A patch of helices that mixes small polar side chains, aromatic rings and charges poses an awkward problem: a binder must cover the nonpolar surface without stranding polar groups away from water. Profilin, an actin-binding protein, presented such a site to a nanobody of 115 residues. All structures and outcomes here were computed rather than measured, with effects on binding inferred from models of the complex.

Profilin sequence: MSWDSYISSLTQSEWVDDAVILGATPGQESIWASAPGGWLSGVTAAEVKAILNTDRGKLFCNGVTLAGKRCTVVRDALFVDGQFTMDVKMKTSEKEPDPFSLTIGKSISALIIAKGVKDAHGGKVNPPVFDMALYLRKMNM

Starting nanobody sequence: QVQLVESGGGLVQAGGSLRLSCAASGFTLSGAWAAWYRQAPGKEREWVAAILGPGDITKYADSVKGRFTISRDNAKNTVYLQMNSLKPEDTAVYYCYVVKGREYWGQGTQVTVSA

Residues are numbered sequentially along each chain, without an antibody numbering scheme. Every mutation was made in the nanobody, and each design was built from and compared with the best one so far, called the reference.

Serine in place of Arg102, in CDR3, was disfavored by the calculation. The arginine had only grazed profilin's Leu134, yet the serine design could not be placed reliably on the target. So marginal a contact did not explain the result.

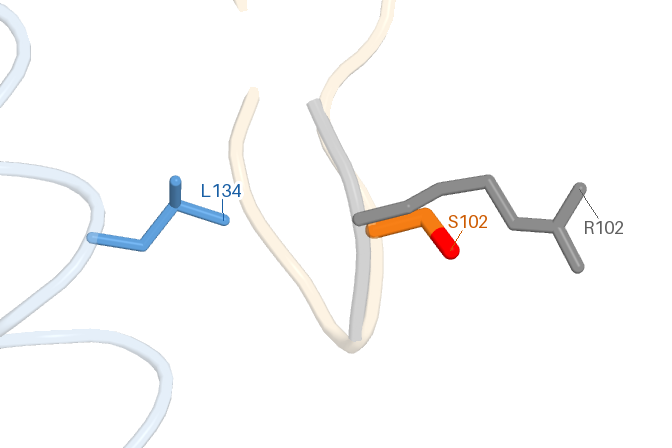
Serine in place of Arg102 near profilin's Leu134, with the old side chain gray, the new one orange and the target's residues blue. The close-ups each come from a single predicted structure, whose polar contacts are dashed; the text counts only contacts that most of the models share.

Asparagine in place of Tyr97, also in CDR3, was strongly disfavored. The tyrosine had rested against profilin's Lys138, and without it no dependable complex emerged. An aromatic ring offers a broad face to the methylene groups of lysine, which a short amide probably could not match.

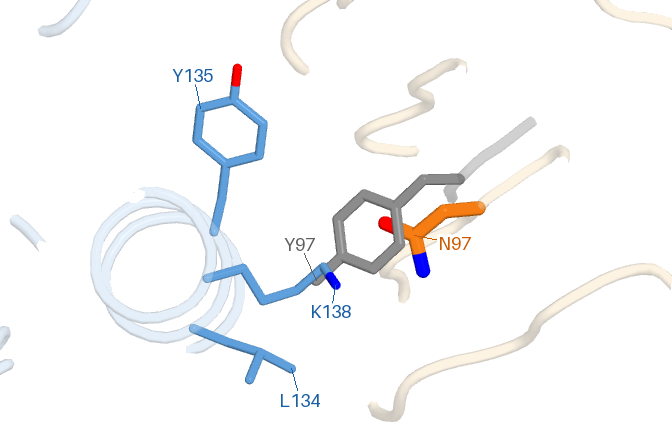
Asparagine in place of Tyr97, with profilin's Leu134, Tyr135 and Lys138.

With arginine in place of Leu52, in CDR2, the calculation strongly disfavored the design. Leucine had nestled against profilin's Ser5 and Tyr6, whereas arginine left the binding mode uncertain. A long, charged side chain was presumably hard to accommodate there.

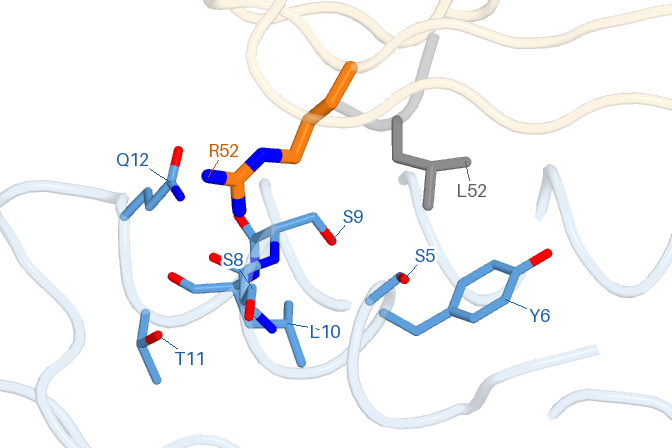
Arginine in place of Leu52, overlaid on the reference pose near profilin's Ser5, Tyr6 and Ser9.

Threonine in place of Gly55, in CDR2, was strongly favored. Glycine had scarcely reached profilin's Gln12, but threonine lay against Ser8, Ser9 and Gln12, its methyl and hydroxyl groups plausibly suiting this polar stretch of helix. The nanobody's Trp33 also gained contact with the target's Ser9, and its Pro54 with Gln12. These gains apparently outweighed the losses: the nanobody's Trp47 gave up a hydrogen bond to profilin's Tyr135, and its Ile57 no longer met Ser8 or Ser9. This design became the reference.

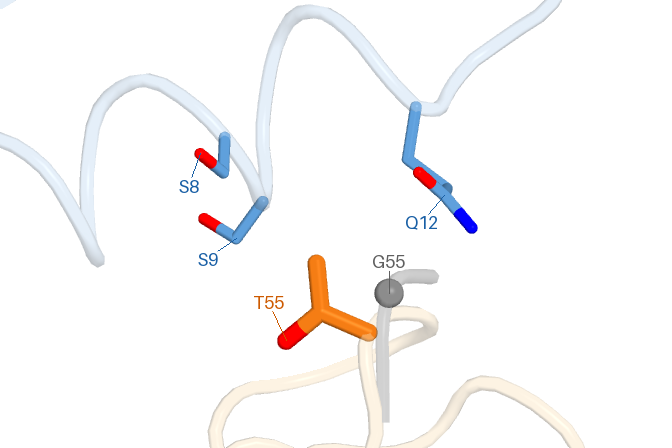
Threonine in place of Gly55, beside profilin's Ser8, Ser9 and Gln12.

Isoleucine in place of Leu52 was disfavored by a wide margin. In the new reference, leucine touched profilin's Ser5, Tyr6 and Tyr135. Isoleucine kept only Tyr6, and the nanobody's Trp33 lost its contact with the target's Ser9. Since the two side chains are hydrophobic isomers, the difference probably lay in shape, with isoleucine branching closer to the backbone.

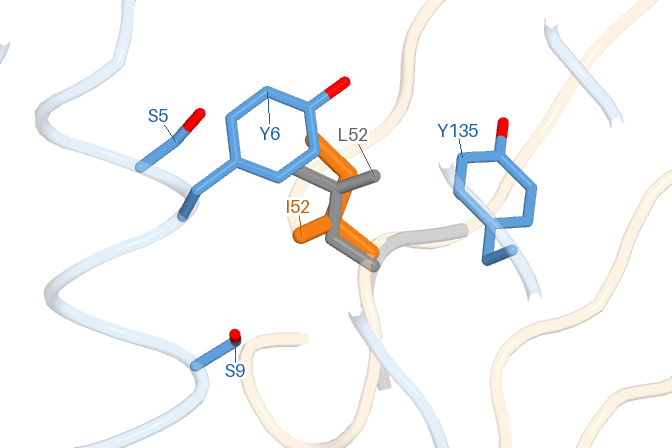
Isoleucine in place of Leu52, among profilin's Ser5, Tyr6, Ser9 and Tyr135.

The next design carried tyrosine in place of Glu103, in CDR3, and was strongly disfavored. Glutamate had formed a salt bridge with profilin's Lys138. A neutral ring cannot supply that countercharge, which may be why the model found no convincing arrangement of the two proteins.

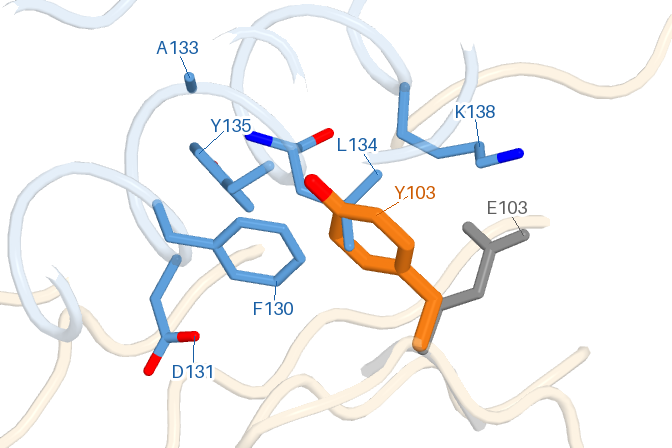
Tyrosine in place of Glu103, overlaid on the reference pose near profilin's Leu134, Tyr135 and Lys138.

Threonine in place of Leu52 was heavily disfavored by the calculation. Leucine's contacts with profilin's Ser5, Tyr6 and Tyr135 gave way to an uncertain complex. Threonine branches as isoleucine does and is also shorter and more polar, so it was probably a poor partner for the two rings.

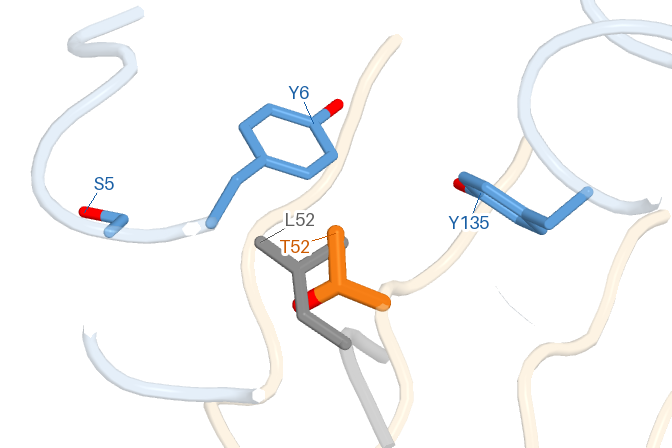
Threonine in place of Leu52, with profilin's Ser5, Tyr6 and Tyr135.

Arginine in place of Tyr97 gave a strongly disfavored design. The ring that had lain against profilin's Lys138 was gone, and the nanobody had no reliable placement. Repulsion between positive charges may have contributed, but loss of the ring would account for both this result and that with neutral asparagine.

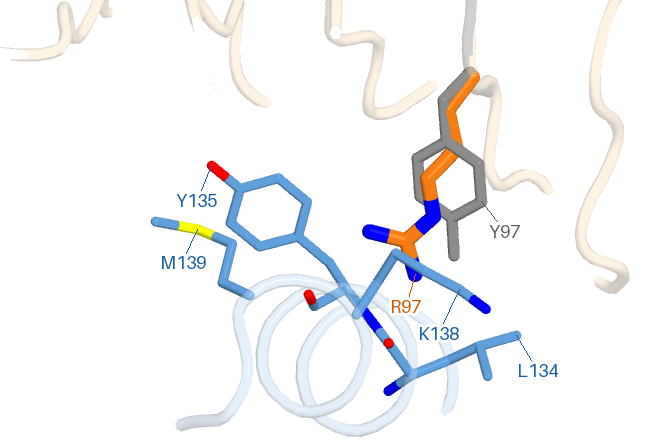
Arginine in place of Tyr97, overlaid on the reference pose near profilin's Tyr135, Lys138 and Met139.

When lysine stood in place of Gly101, in CDR3, the design was strongly disfavored. The backbone hydrogen bond to profilin's Asp131 survived, but the new amine formed no salt bridge with that carboxylate. Elsewhere, the nanobody's Lys59 lost its hydrogen bond to the target's Ser5. The added side chain seemed to bring bulk without a compensating interaction.

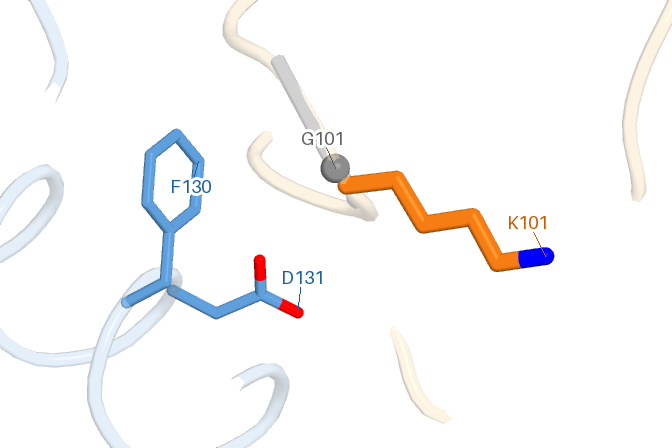
Lysine in place of Gly101, beside profilin's Phe130 and Asp131.

Tyrosine in place of Gly101 was disfavored. It preserved the backbone hydrogen bond to profilin's Asp131 and even added contact with Pro127, so the contacts did not explain the outcome. The loop may have needed a backbone conformation that glycine adopts most easily.

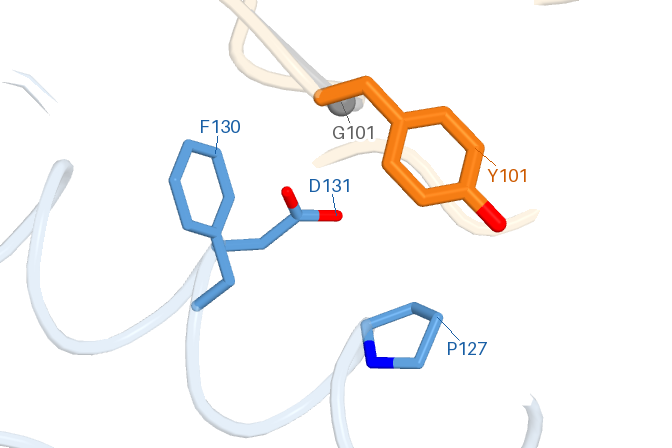
Tyrosine in place of Gly101, with profilin's Pro127, Phe130 and Asp131.

Aspartate in place of Ile57, in CDR2, was disfavored by the calculation. Both side chains touched profilin's Ser5. The nanobody's Pro54 gained contact with the target's Ser9, while its Lys59 lost the hydrogen bond to Ser5. One possible cost was the partial removal of water from a carboxylate that had no positive partner on the target.

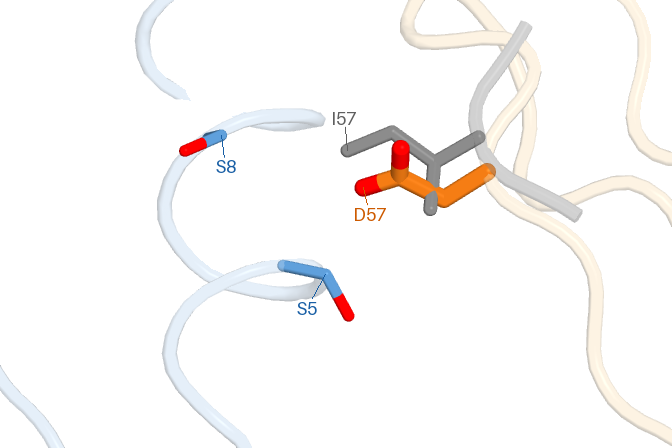
Aspartate in place of Ile57, near profilin's Ser5 and Ser8.

With aspartate in place of Leu52, the design was strongly disfavored. Where leucine had fitted against profilin's Ser5, Tyr6 and Tyr135, aspartate merely brushed Ser5, Ser9 and Tyr135. A new contact between the nanobody's Pro54 and the target's Ser9 did not compensate. Taken together, the mutations at position 52 suggested a need for both the shape and the nonpolar character of leucine.

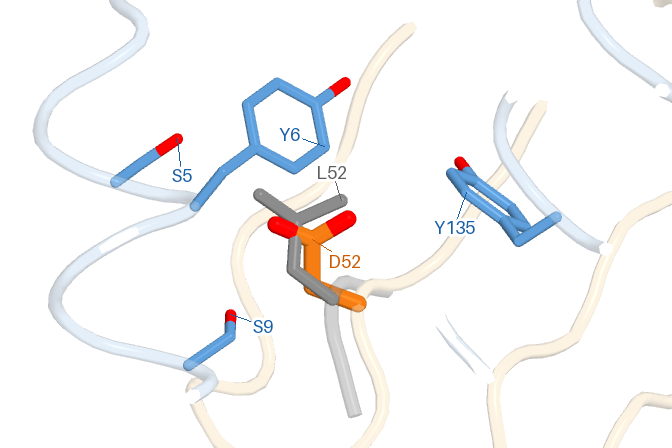
Aspartate in place of Leu52, among profilin's Ser5, Tyr6, Ser9 and Tyr135.

Isoleucine in place of Val99, in CDR3, was favored by the calculation. It met the same profilin residues as valine, Asp131, Leu134 and Tyr135, and its extra carbon probably filled the space among them more completely. The nanobody's Pro54 gained contact with the target's Ser9. Its Lys59 lost the hydrogen bond to Ser5, suggesting that this loss alone had not decided the earlier designs. The reference now carried Thr55 and Ile99.

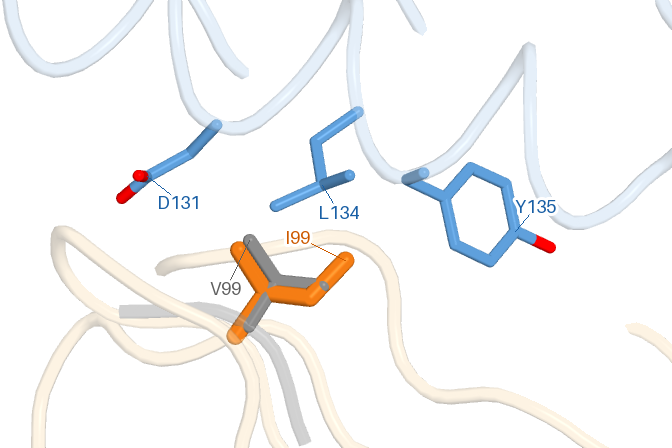
Isoleucine in place of Val99, beside profilin's Asp131, Leu134 and Tyr135.

Methionine in place of Thr55 was disfavored by a large margin. Threonine had sat against profilin's Ser8 and Ser9 in the reference, whereas methionine yielded no trustworthy pose. If glycine offered too little to this surface, a long, flexible chain without a hydroxyl group may have offered too much bulk of the wrong kind.

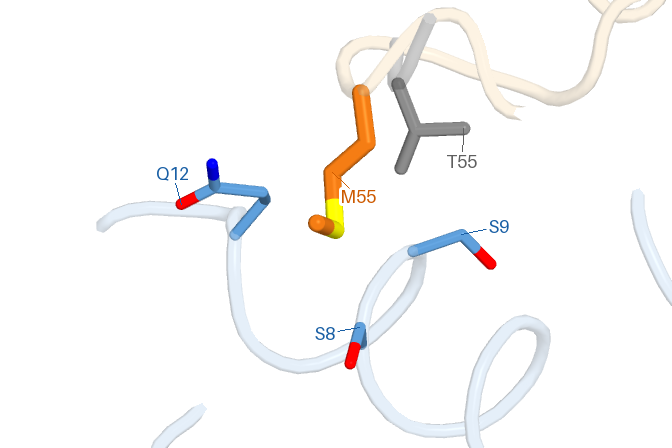
Methionine in place of Thr55, with profilin's Ser8, Ser9 and Gln12.

Glutamate in place of Gly101 was strongly disfavored. The backbone hydrogen bond to profilin's Asp131 disappeared, leaving the position without a persistent contact, and the nanobody's Leu52 lost touch with the target's Ser5. The carboxylates may have repelled each other, but since positive, aromatic and negative side chains had all been disfavored here, a preference for glycine itself was the simpler inference.

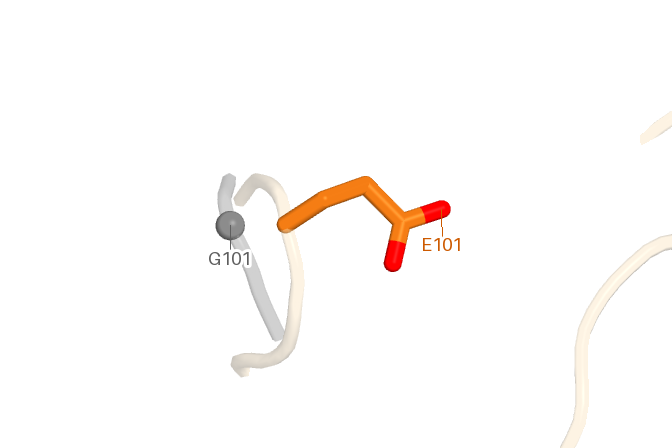
Glutamate in place of Gly101, with the reference nanobody overlaid on the new pose.

Glycine in place of Pro54, in CDR2, was favored. Proline had pressed against profilin's Ser9 and Gln12, while glycine only skimmed Gln12, and the nanobody's Leu52 lost contact with the target's Tyr135. In exchange, the backbone of the nanobody's Gly53 formed a hydrogen bond to profilin's Ser9, its Lys59 recovered the bond to Ser5, and its framework Tyr37 reached Lys138. Removing the rigid proline ring probably let the loop settle into better hydrogen-bonding geometry. This design became the reference.

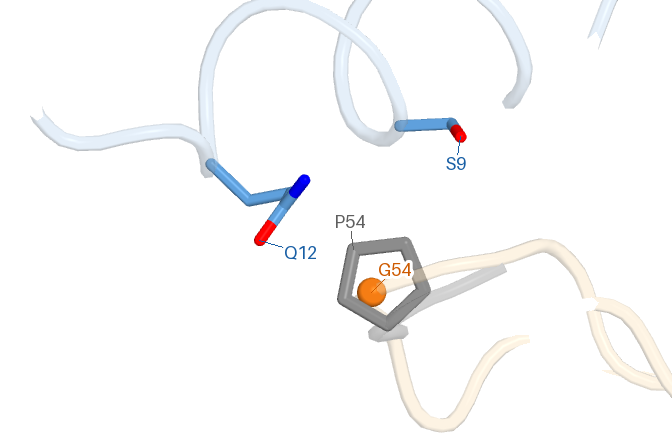
Glycine in place of Pro54, near profilin's Ser9 and Gln12.

Methionine in place of Glu103 was strongly disfavored by the calculation. The salt bridge to profilin's Lys138 was no longer possible, and the complex was poorly defined. A flexible neutral chain had now fared much as the aromatic one did, pointing to the missing charge as the likely cause.

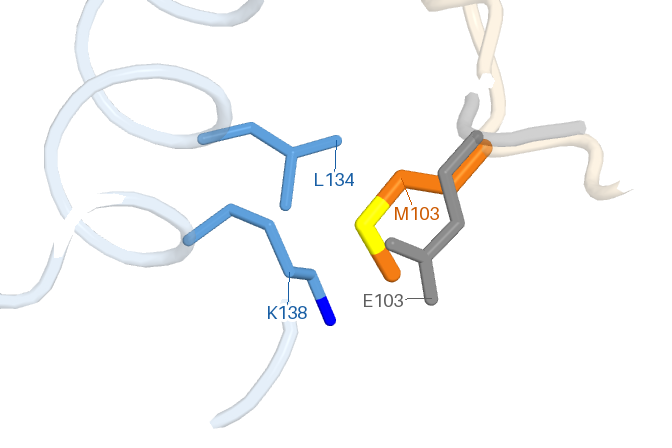
Methionine in place of Glu103, overlaid on the reference pose near profilin's Leu134 and Lys138.

The best design overall combined glycine in place of Pro54, threonine in place of Gly55 and isoleucine in place of Val99. The calculation strongly favored it over the starting nanobody, and its interface was predicted with confidence.

Final nanobody sequence: QVQLVESGGGLVQAGGSLRLSCAASGFTLSGAWAAWYRQAPGKEREWVAAILGGTDITKYADSVKGRFTISRDNAKNTVYLQMNSLKPEDTAVYYCYVIKGREYWGQGTQVTVSA

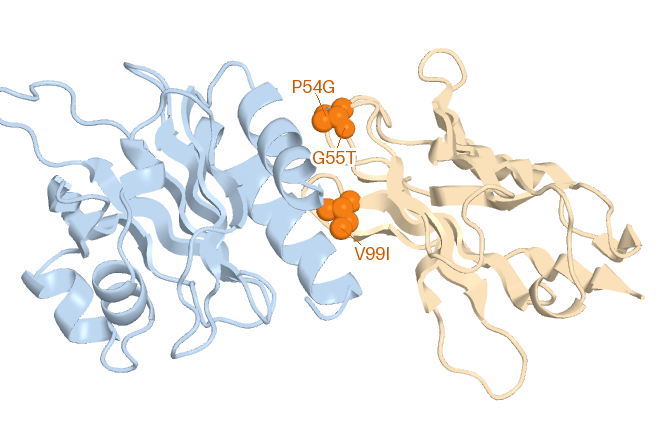
The whole final complex, with profilin pale blue, the nanobody pale orange and the side chains that differ from the start as orange spheres.

The predictions favored a binder that matched two helical surfaces of profilin. Along the helix bearing Ser5, Tyr6, Ser8 and Ser9, they favored a CDR2 with leucine at 52, flexible glycine at 54, compact threonine at 55 and isoleucine over aspartate at 57. Along the stretch from Asp131 to Lys138, they favored a CDR3 with isoleucine at 99 and glycine at 101, together with an aromatic ring at 97 and a negative charge at 103 to partner the target's lysine. The nanobody's Trp33 spanned both surfaces, and its Tyr37, Trp47, Ala50 and Trp105 added packing, although none of these was varied. The changes to avoid, by the same predictions, were altering the shape or polarity of Leu52, putting a long side chain at 55, adding a bulky one at 101, trading Arg102 for serine, and depriving profilin's Lys138 of either its neighboring ring or its countercharge.